Mutating a nanobody against a thioredoxin-like domain

The target was a protein containing a thioredoxin-like fold, possibly represented here by just one domain.

Target sequence: MKIEILGPGCPNCEKLEEETKKAIEDLELKDIEVTKVDDPAEIAGKGVMNTPALAIDGEVKFSGRGP

Starting nanobody: QVQLVESGGGLVQAGGSLRLSCAASGNIYSIKDMGWYRQTPGSQRELVATIKDVYNNGAGNTNYVDSVKGRFTISGDNAKNTVYLQMSSLKPEDTAVYYCNLWDYKDGGHYATLYWGQGTQVTVSS

Here is the predicted structure of the unmutated complex.
Amino acid sequence: MKIEILGPGCPNCEKLEEETKKAIEDLELKDIEVTKVDDPAEIAGKGVMNTPALAIDGEVKFSGRGP
Amino acid sequence: QVQLVESGGGLVQAGGSLRLSCAASGNIYSIKDMGWYRQTPGSQRELVATIKDVYNNGAGNTNYVDSVKGRFTISGDNAKNTVYLQMSSLKPEDTAVYYCNLWDYKDGGHYATLYWGQGTQVTVSS
């Protein structure tokens, strides 16, 4: 499973990444890769304008708000 | 709502020069990062040049794809919410639709929205 944090590195983008990693650890989930995507071309290719956004296995789950 | 309008594209012979402009208008909160990307049919948009922290009178952090280094210069005019791409020594492989983008930072910089322009065609003939 691959989780992508989309955004230019804004404070809420960093918070989303931290919360995601903590949730993985707290739930003892395995074989999960968390990466950051800050390239505007790649972000636009996923149909995203508003950040932070999160994608799981290439599918955008939300945009513009954290959990 | 932010609108980006590119201008300055056109047809030019190899070795020629063009200056692209990208003007931002609308409900802009805080622009920090702007850039130019280009796209050929059947491909994704690719980086050309970026400028971060455009406040510095166009002297912010710049980055270029290797294929344009020494030939293209990105600059900004923060008072006009405008970014420029000076293209020199143009080659046929520079032929593409050129798009500008910007990040508009909101809520004290905690959220960012990515906007793109409509694109301007640059055609470099041999």
């Amino acid at each position: 499973m691959k989780i992508e944090i989309l955004g230019p590195g804004c404070p809420n983008c960093e918070k989303l990444e931290e919360e995601t990693k903590k949730a993985i650890e707290d739930l003892e989930l395995k074989d999960i890769e968390v990466t950051k995507v800050d390239d505007p071309a790649e972000i636009a290719g996923k149909g995203v304008m508003n950040t932070p956004a999160l994608a799981i296995d290439g599918e955008v789950k939300f945009s513009g708000r954290g959990p | 709502q932010v609108q980006l309008v590119e201008s300055g594209g056109g047809l030019v012979q190899a070795g020629g020069s063009l200056r692209l402009s990208c003007a931002a208008s609308g409900n802009i909160y805080s622009i920090k990062d702007m850039g130019w990307y280009r796209q050929t049919p059947g491909s994704q948009r690719e980086l050309v040049a970026t400028i971060k922290d455009v406040y510095n009178n166009g002297a912010g952090n710049t980055n270029y794809v290797d294929s344009v280094k020494g030939r293209f210069t990105i600059s900004g005019d923060n008072a006009k919410n405008t970014v420029y791409l000076q293209m020199s020594s143009l080659k046929p492989e520079d032929t593409a639709v050129y798009y500008c983008n910007l990040w508009d930072y909101k809520d004290g910089g905690h959220y960012a929205t990515l906007y793109w322009g409509q694109g301007t065609q640059v055609t470099v003939s041999s």

The target's site comprised the stretch from Gly7 to Cys13, a largely nonpolar patch around Pro40, Ala41, Ile43 and Ala44, and the loop from Val48 to Pro52. The nanobody met it mainly through CDR3. Numbering is sequential along each chain, not by an antibody scheme.

All structures and effects on binding were computed, not measured. Every mutation was in the nanobody, and each mutant was compared with the template, the best design up to that point.

1. The first mutant combined G109S, H110Q, Y111R and T113V. Gly109 had grazed the target's Cys10 and Pro11, His110 and Tyr111 had hydrogen-bonded to its Asn12, and Thr113 to its Asn50. The predicted result was a large loss of binding relative to the template. The mutant could not be placed reliably, and no single mutation could be blamed.

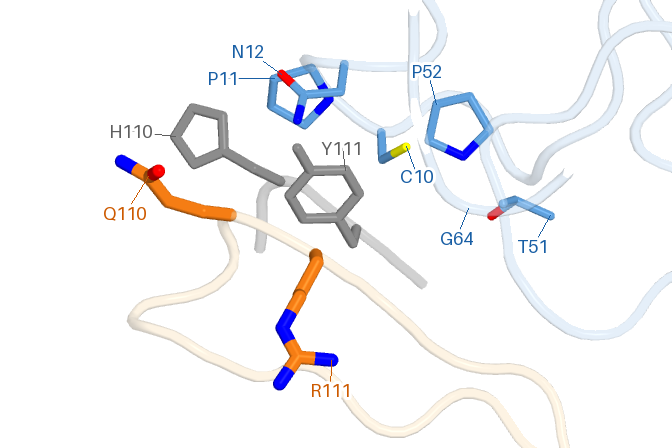
Y111R and H110Q laid onto the template's pose near Asn12 and Pro52, with old side chains gray, new ones orange and target residues blue. Only one of the repeated predictions is pictured each time, with dashes for its possible hydrogen bonds; the text counts only contacts that most of the models share.

2. N101L, G109I, H110Y and L114F came together. Asn101 had brushed the target's Pro40, Gly109 and His110 had bordered its Pro11, and Leu114 had rested against its Pro40, Ile43 and Met49. This mutant performed far worse than the template in the prediction. No dependable pose emerged. Added bulk may have crowded the interface, though where was unclear.

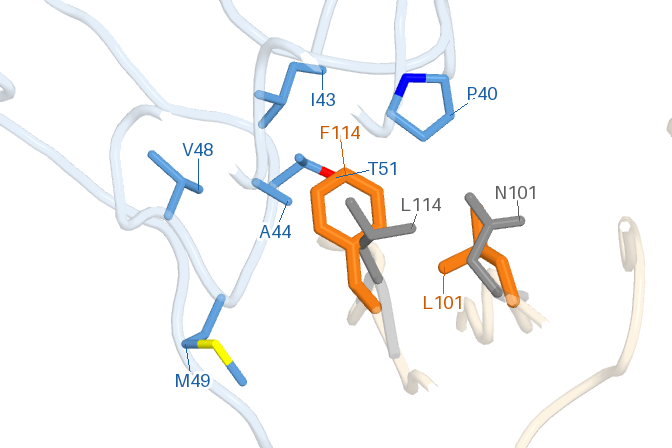
L114F and N101L near the target's Pro40, Ile43 and Met49.

3. L114I altered the leucine that touched the target's Pro40, Ile43 and Met49. Predicted binding was worse than the template's. Ile114 kept the other contacts, including a backbone hydrogen bond to Met49, but lost Ile43. Isoleucine branches closer to the backbone, which probably spoiled the fit.

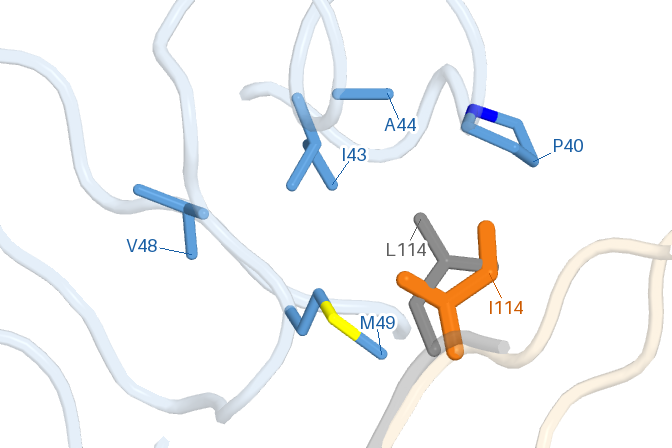
L114I with the target's Pro40, Ile43 and Met49.

4. T113G removed the side chain of a residue that lay against the target's Met49 and hydrogen-bonded to Asn50. The mutation greatly weakened predicted affinity. The complex became uncertain, perhaps because glycine both gave up side-chain contacts and loosened this stretch of CDR3.

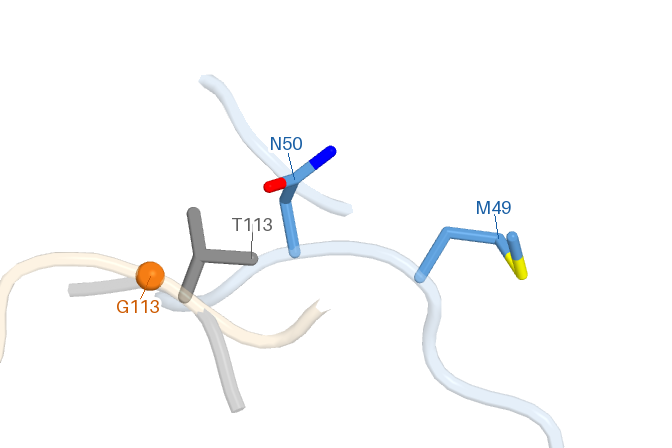
T113G beside the target's Met49 and Asn50.

5. A112D replaced an alanine that touched the target's Pro8 and hydrogen-bonded through its backbone to Thr51. The modelled result was a large loss against the template. No trustworthy arrangement was found. A carboxylate was probably costly to bury in this close, uncharged spot.

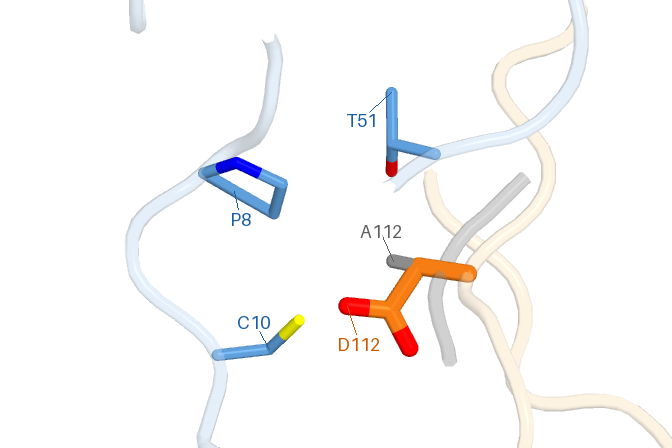
A112D among the target's Pro8, Cys10 and Thr51.

6. Y105F, G109P, A112P and L114F were combined. Tyr105 and Ala112 had touched the target's Pro8, Gly109 had skimmed Pro11, and Leu114 had met the Pro40 patch. The mutant was predicted to perform far worse than the template. Its position was unresolved. Proline lacks a backbone NH and may have disrupted pairing with Thr51, but the mutations could not be separated.

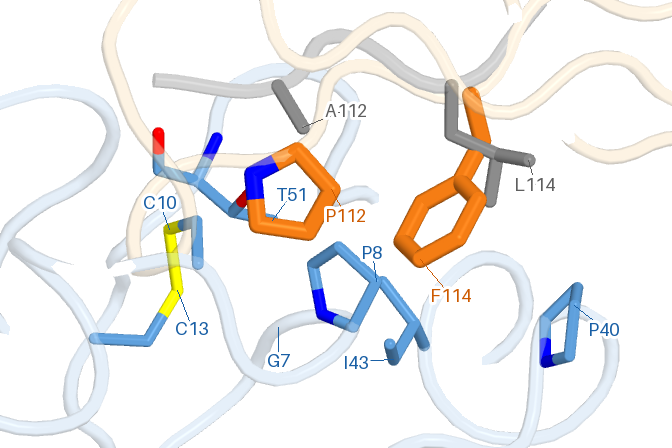
L114F and A112P laid onto the template's pose near the target's Pro8, Ile43 and Thr51.

7. Y115W enlarged an aromatic residue that leaned on the target's Met49. Predicted binding was better than the template's, and this mutant replaced it. Trp115 touched the same residue, so no new partner explained the gain. Its broader ring may have covered the methionine more fully.

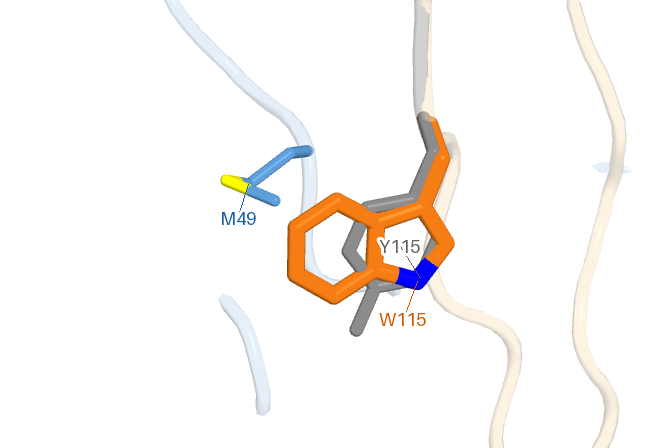
Y115W next to the target's Met49.

8. Y55N, N101Y, H110Y and Y111N were made together. Tyr55 in CDR2 had no lasting target contact, and Asn101 had grazed Pro40. His110 had touched the target's Pro11 and Asn12, and Tyr111 its Asn12, Pro52 and Arg65. The set improved predicted affinity, and all four were carried forward. Tyr101 now lay against Pro40, Tyr110 kept the histidine's contacts, and Asn111 retained only the hydrogen bond to Asn12. Asn55 stayed clear, while the nanobody's Tyr105 gained Cys10. This mutant alone could not apportion the credit.

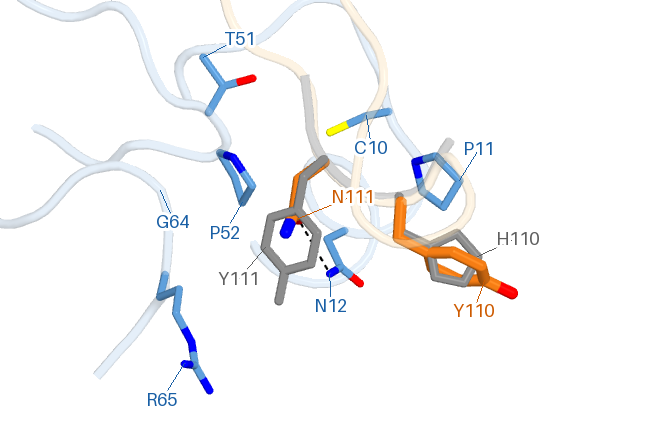
Y111N and H110Y near the target's Pro11, Asn12, Pro52 and Arg65.

9. Y110N removed a ring that touched the target's Pro11 and Asn12. The computed result was approximate parity with the template, which was retained. Asn110 no longer packed against Asn12, but kept Pro11 and the backbone hydrogen bond to Asn12. That bond probably mattered more than the ring.

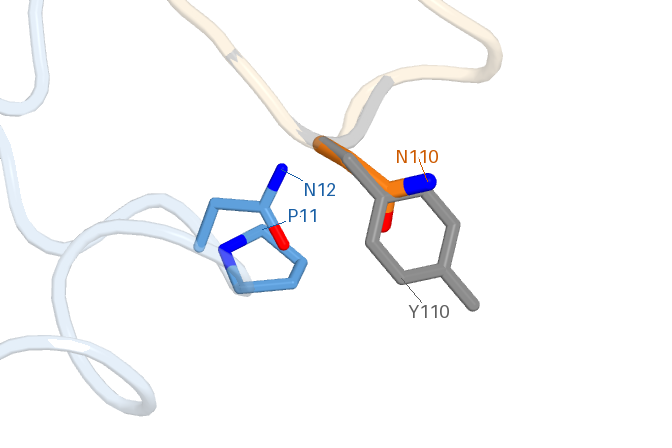
Y110N with the target's Pro11 and Asn12.

10. N111Y restored tyrosine where asparagine had hydrogen-bonded to the target's Asn12. The mutant performed worse than the template in the model. Tyr111 kept that bond and reached Pro52, Gly64 and Arg65, but the nanobody's Tyr110 lost its backbone bond to Asn12. The ring may have shifted the loop. This reversal suggested that Y111N had contributed to mutant 8.

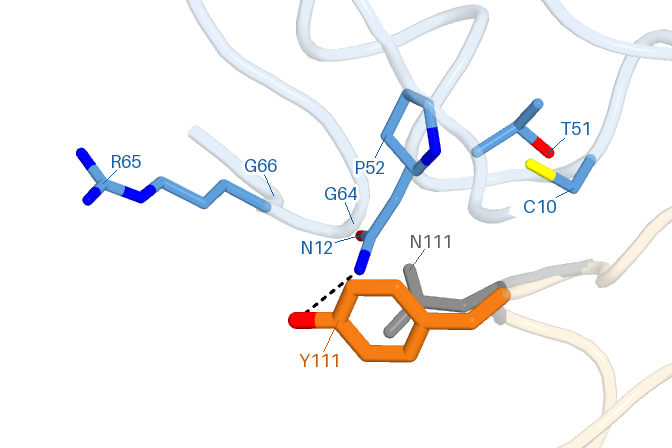
N111Y near the target's Asn12, Pro52, Gly64 and Arg65.

11. Y110F took the hydroxyl off the ring beside the target's Pro11 and Asn12. Predicted binding was about on par with the template's, so tyrosine stayed. Phe110 preserved every contact, suggesting that the hydroxyl added little.

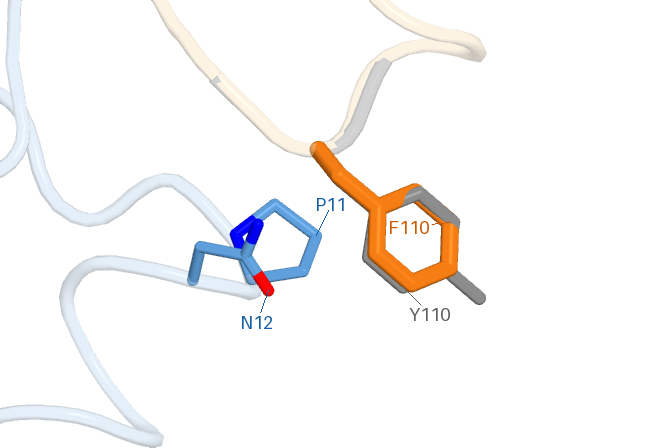
Y110F with the target's Pro11 and Asn12.

12. N111L exchanged the amide bonded to the target's Asn12 for a nonpolar side chain. It weakened predicted affinity. Leu111 touched Arg65 instead, and both its own hydrogen bond to Asn12 and that of the neighboring Tyr110 backbone were gone. Losing these polar links was the likely cost.

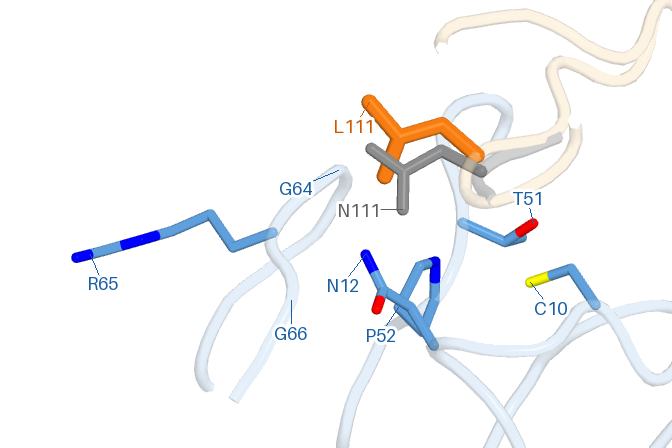
N111L near the target's Asn12 and Arg65.

13. V54I lengthened a CDR2 residue that had no persistent contact with the target. The predicted result was a gain, and the mutant became the template. Ile54 also stayed off the target, so the contacts did not explain the improvement.

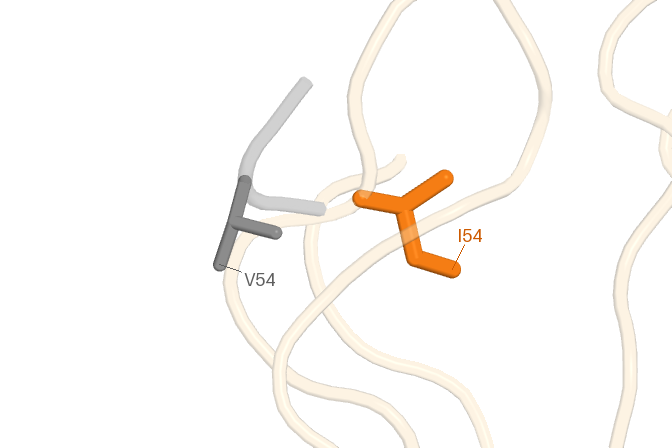
V54I, with the previous nanobody laid onto the new pose and no target residue near enough to draw.

14. Y110F, A112G, T113I and L114M were combined. The original residues had hydrogen-bonded to the target's Asn12, Thr51, Asn50 and Met49, respectively. The mutant was computed to perform far worse than the template. It could not be docked with confidence. Y110F alone had been neutral, so suspicion fell on the three adjacent changes as a group.

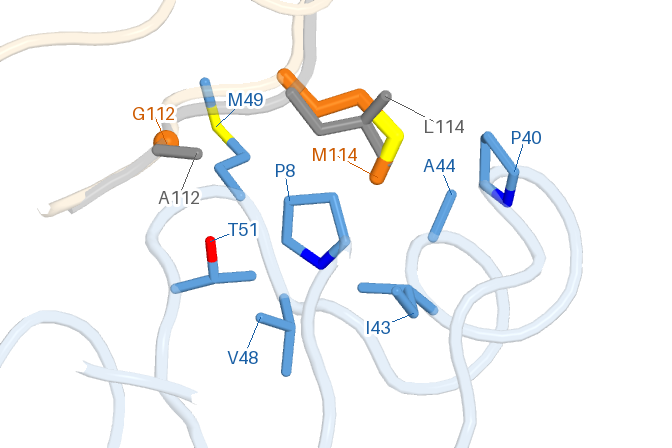
L114M and A112G near the target's Pro8, Ile43, Met49 and Thr51.

15. N111E put a longer, charged side chain in place of the amide bonded to the target's Asn12. Predicted binding was worse than the template's. Glu111 kept the hydrogen bond and also pressed against Asn12 and Pro52. The contacts gave no clear cause, though its length or charge may have fitted poorly.

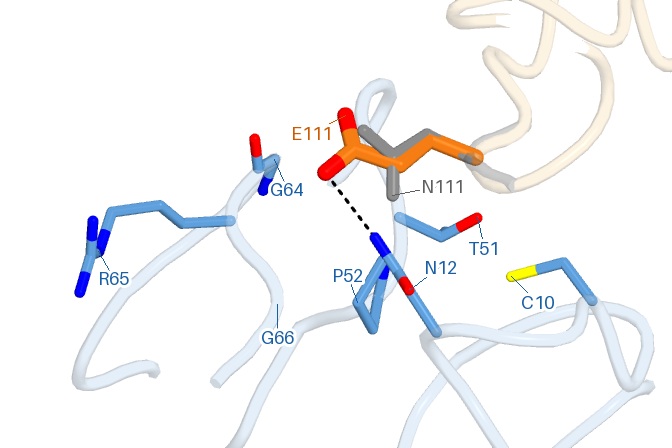
N111E near the target's Asn12 and Pro52.

16. D33P, Y105H, Y110I and A112V came together. Asp33 in CDR1 had brushed the target's Pro8, Tyr105 had touched Pro8 and Cys10, Tyr110 had met Pro11 and Asn12, and Ala112 had paired with Thr51. The set greatly weakened predicted affinity. Pro33 and His105 made no stable contact, and Ile110 only skimmed the target, without the backbone bond to Asn12. Val112 kept its bonds and added Cys10, and the nanobody's Trp103 gained Pro40. The looser hold from Pro8 to Asn12 probably outweighed those additions.

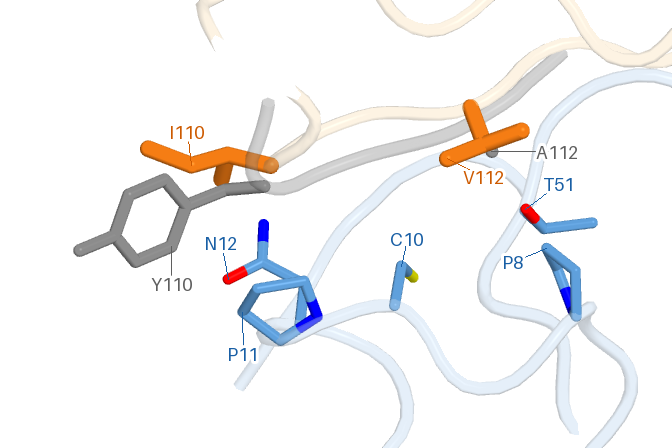
A112V and Y110I near the target's Pro8, Cys10, Asn12 and Thr51.

The best design overall was mutant 13, carrying V54I, Y55N, N101Y, H110Y, Y111N and Y115W. It was predicted to bind far better than the starting nanobody, with a confidently modelled interface.

Final nanobody: QVQLVESGGGLVQAGGSLRLSCAASGNIYSIKDMGWYRQTPGSQRELVATIKDINNNGAGNTNYVDSVKGRFTISGDNAKNTVYLQMSSLKPEDTAVYYCYLWDYKDGGYNATLWWGQGTQVTVSS

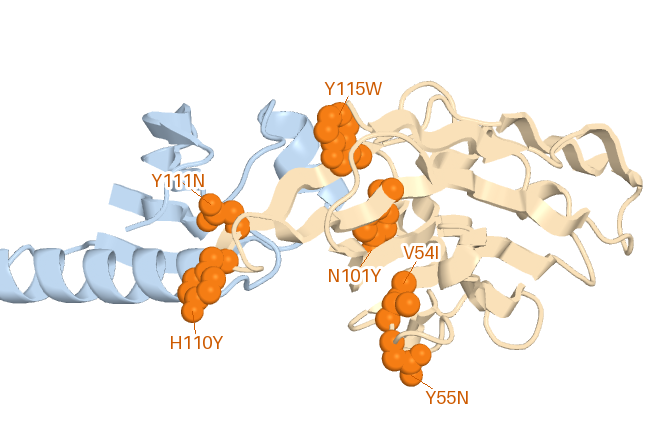
The whole final complex, with the target pale blue, the nanobody pale orange and side chains differing from the start as orange spheres.

The predictions favored a CDR3 whose backbone paired with the target's Asn12, Thr51 and Met49 through positions 110, 112 and 114. They favored a small uncharged residue at 112, threonine at 113 for Asn50, leucine at 114 to reach Ile43, and tryptophan at 115 against Met49. Position 111 did best with a compact amide bonding to Asn12, whereas 110 accepted tyrosine, phenylalanine or asparagine. Aromatic residues covered the target's prolines: Trp103 and Tyr105 at Pro8, and Tyr101 with the framework's Tyr37 and Trp116 at Pro40. The changes to avoid were aspartate at 112, glycine at 113, isoleucine at 114, and tyrosine, leucine or glutamate at 111, even where they added contacts.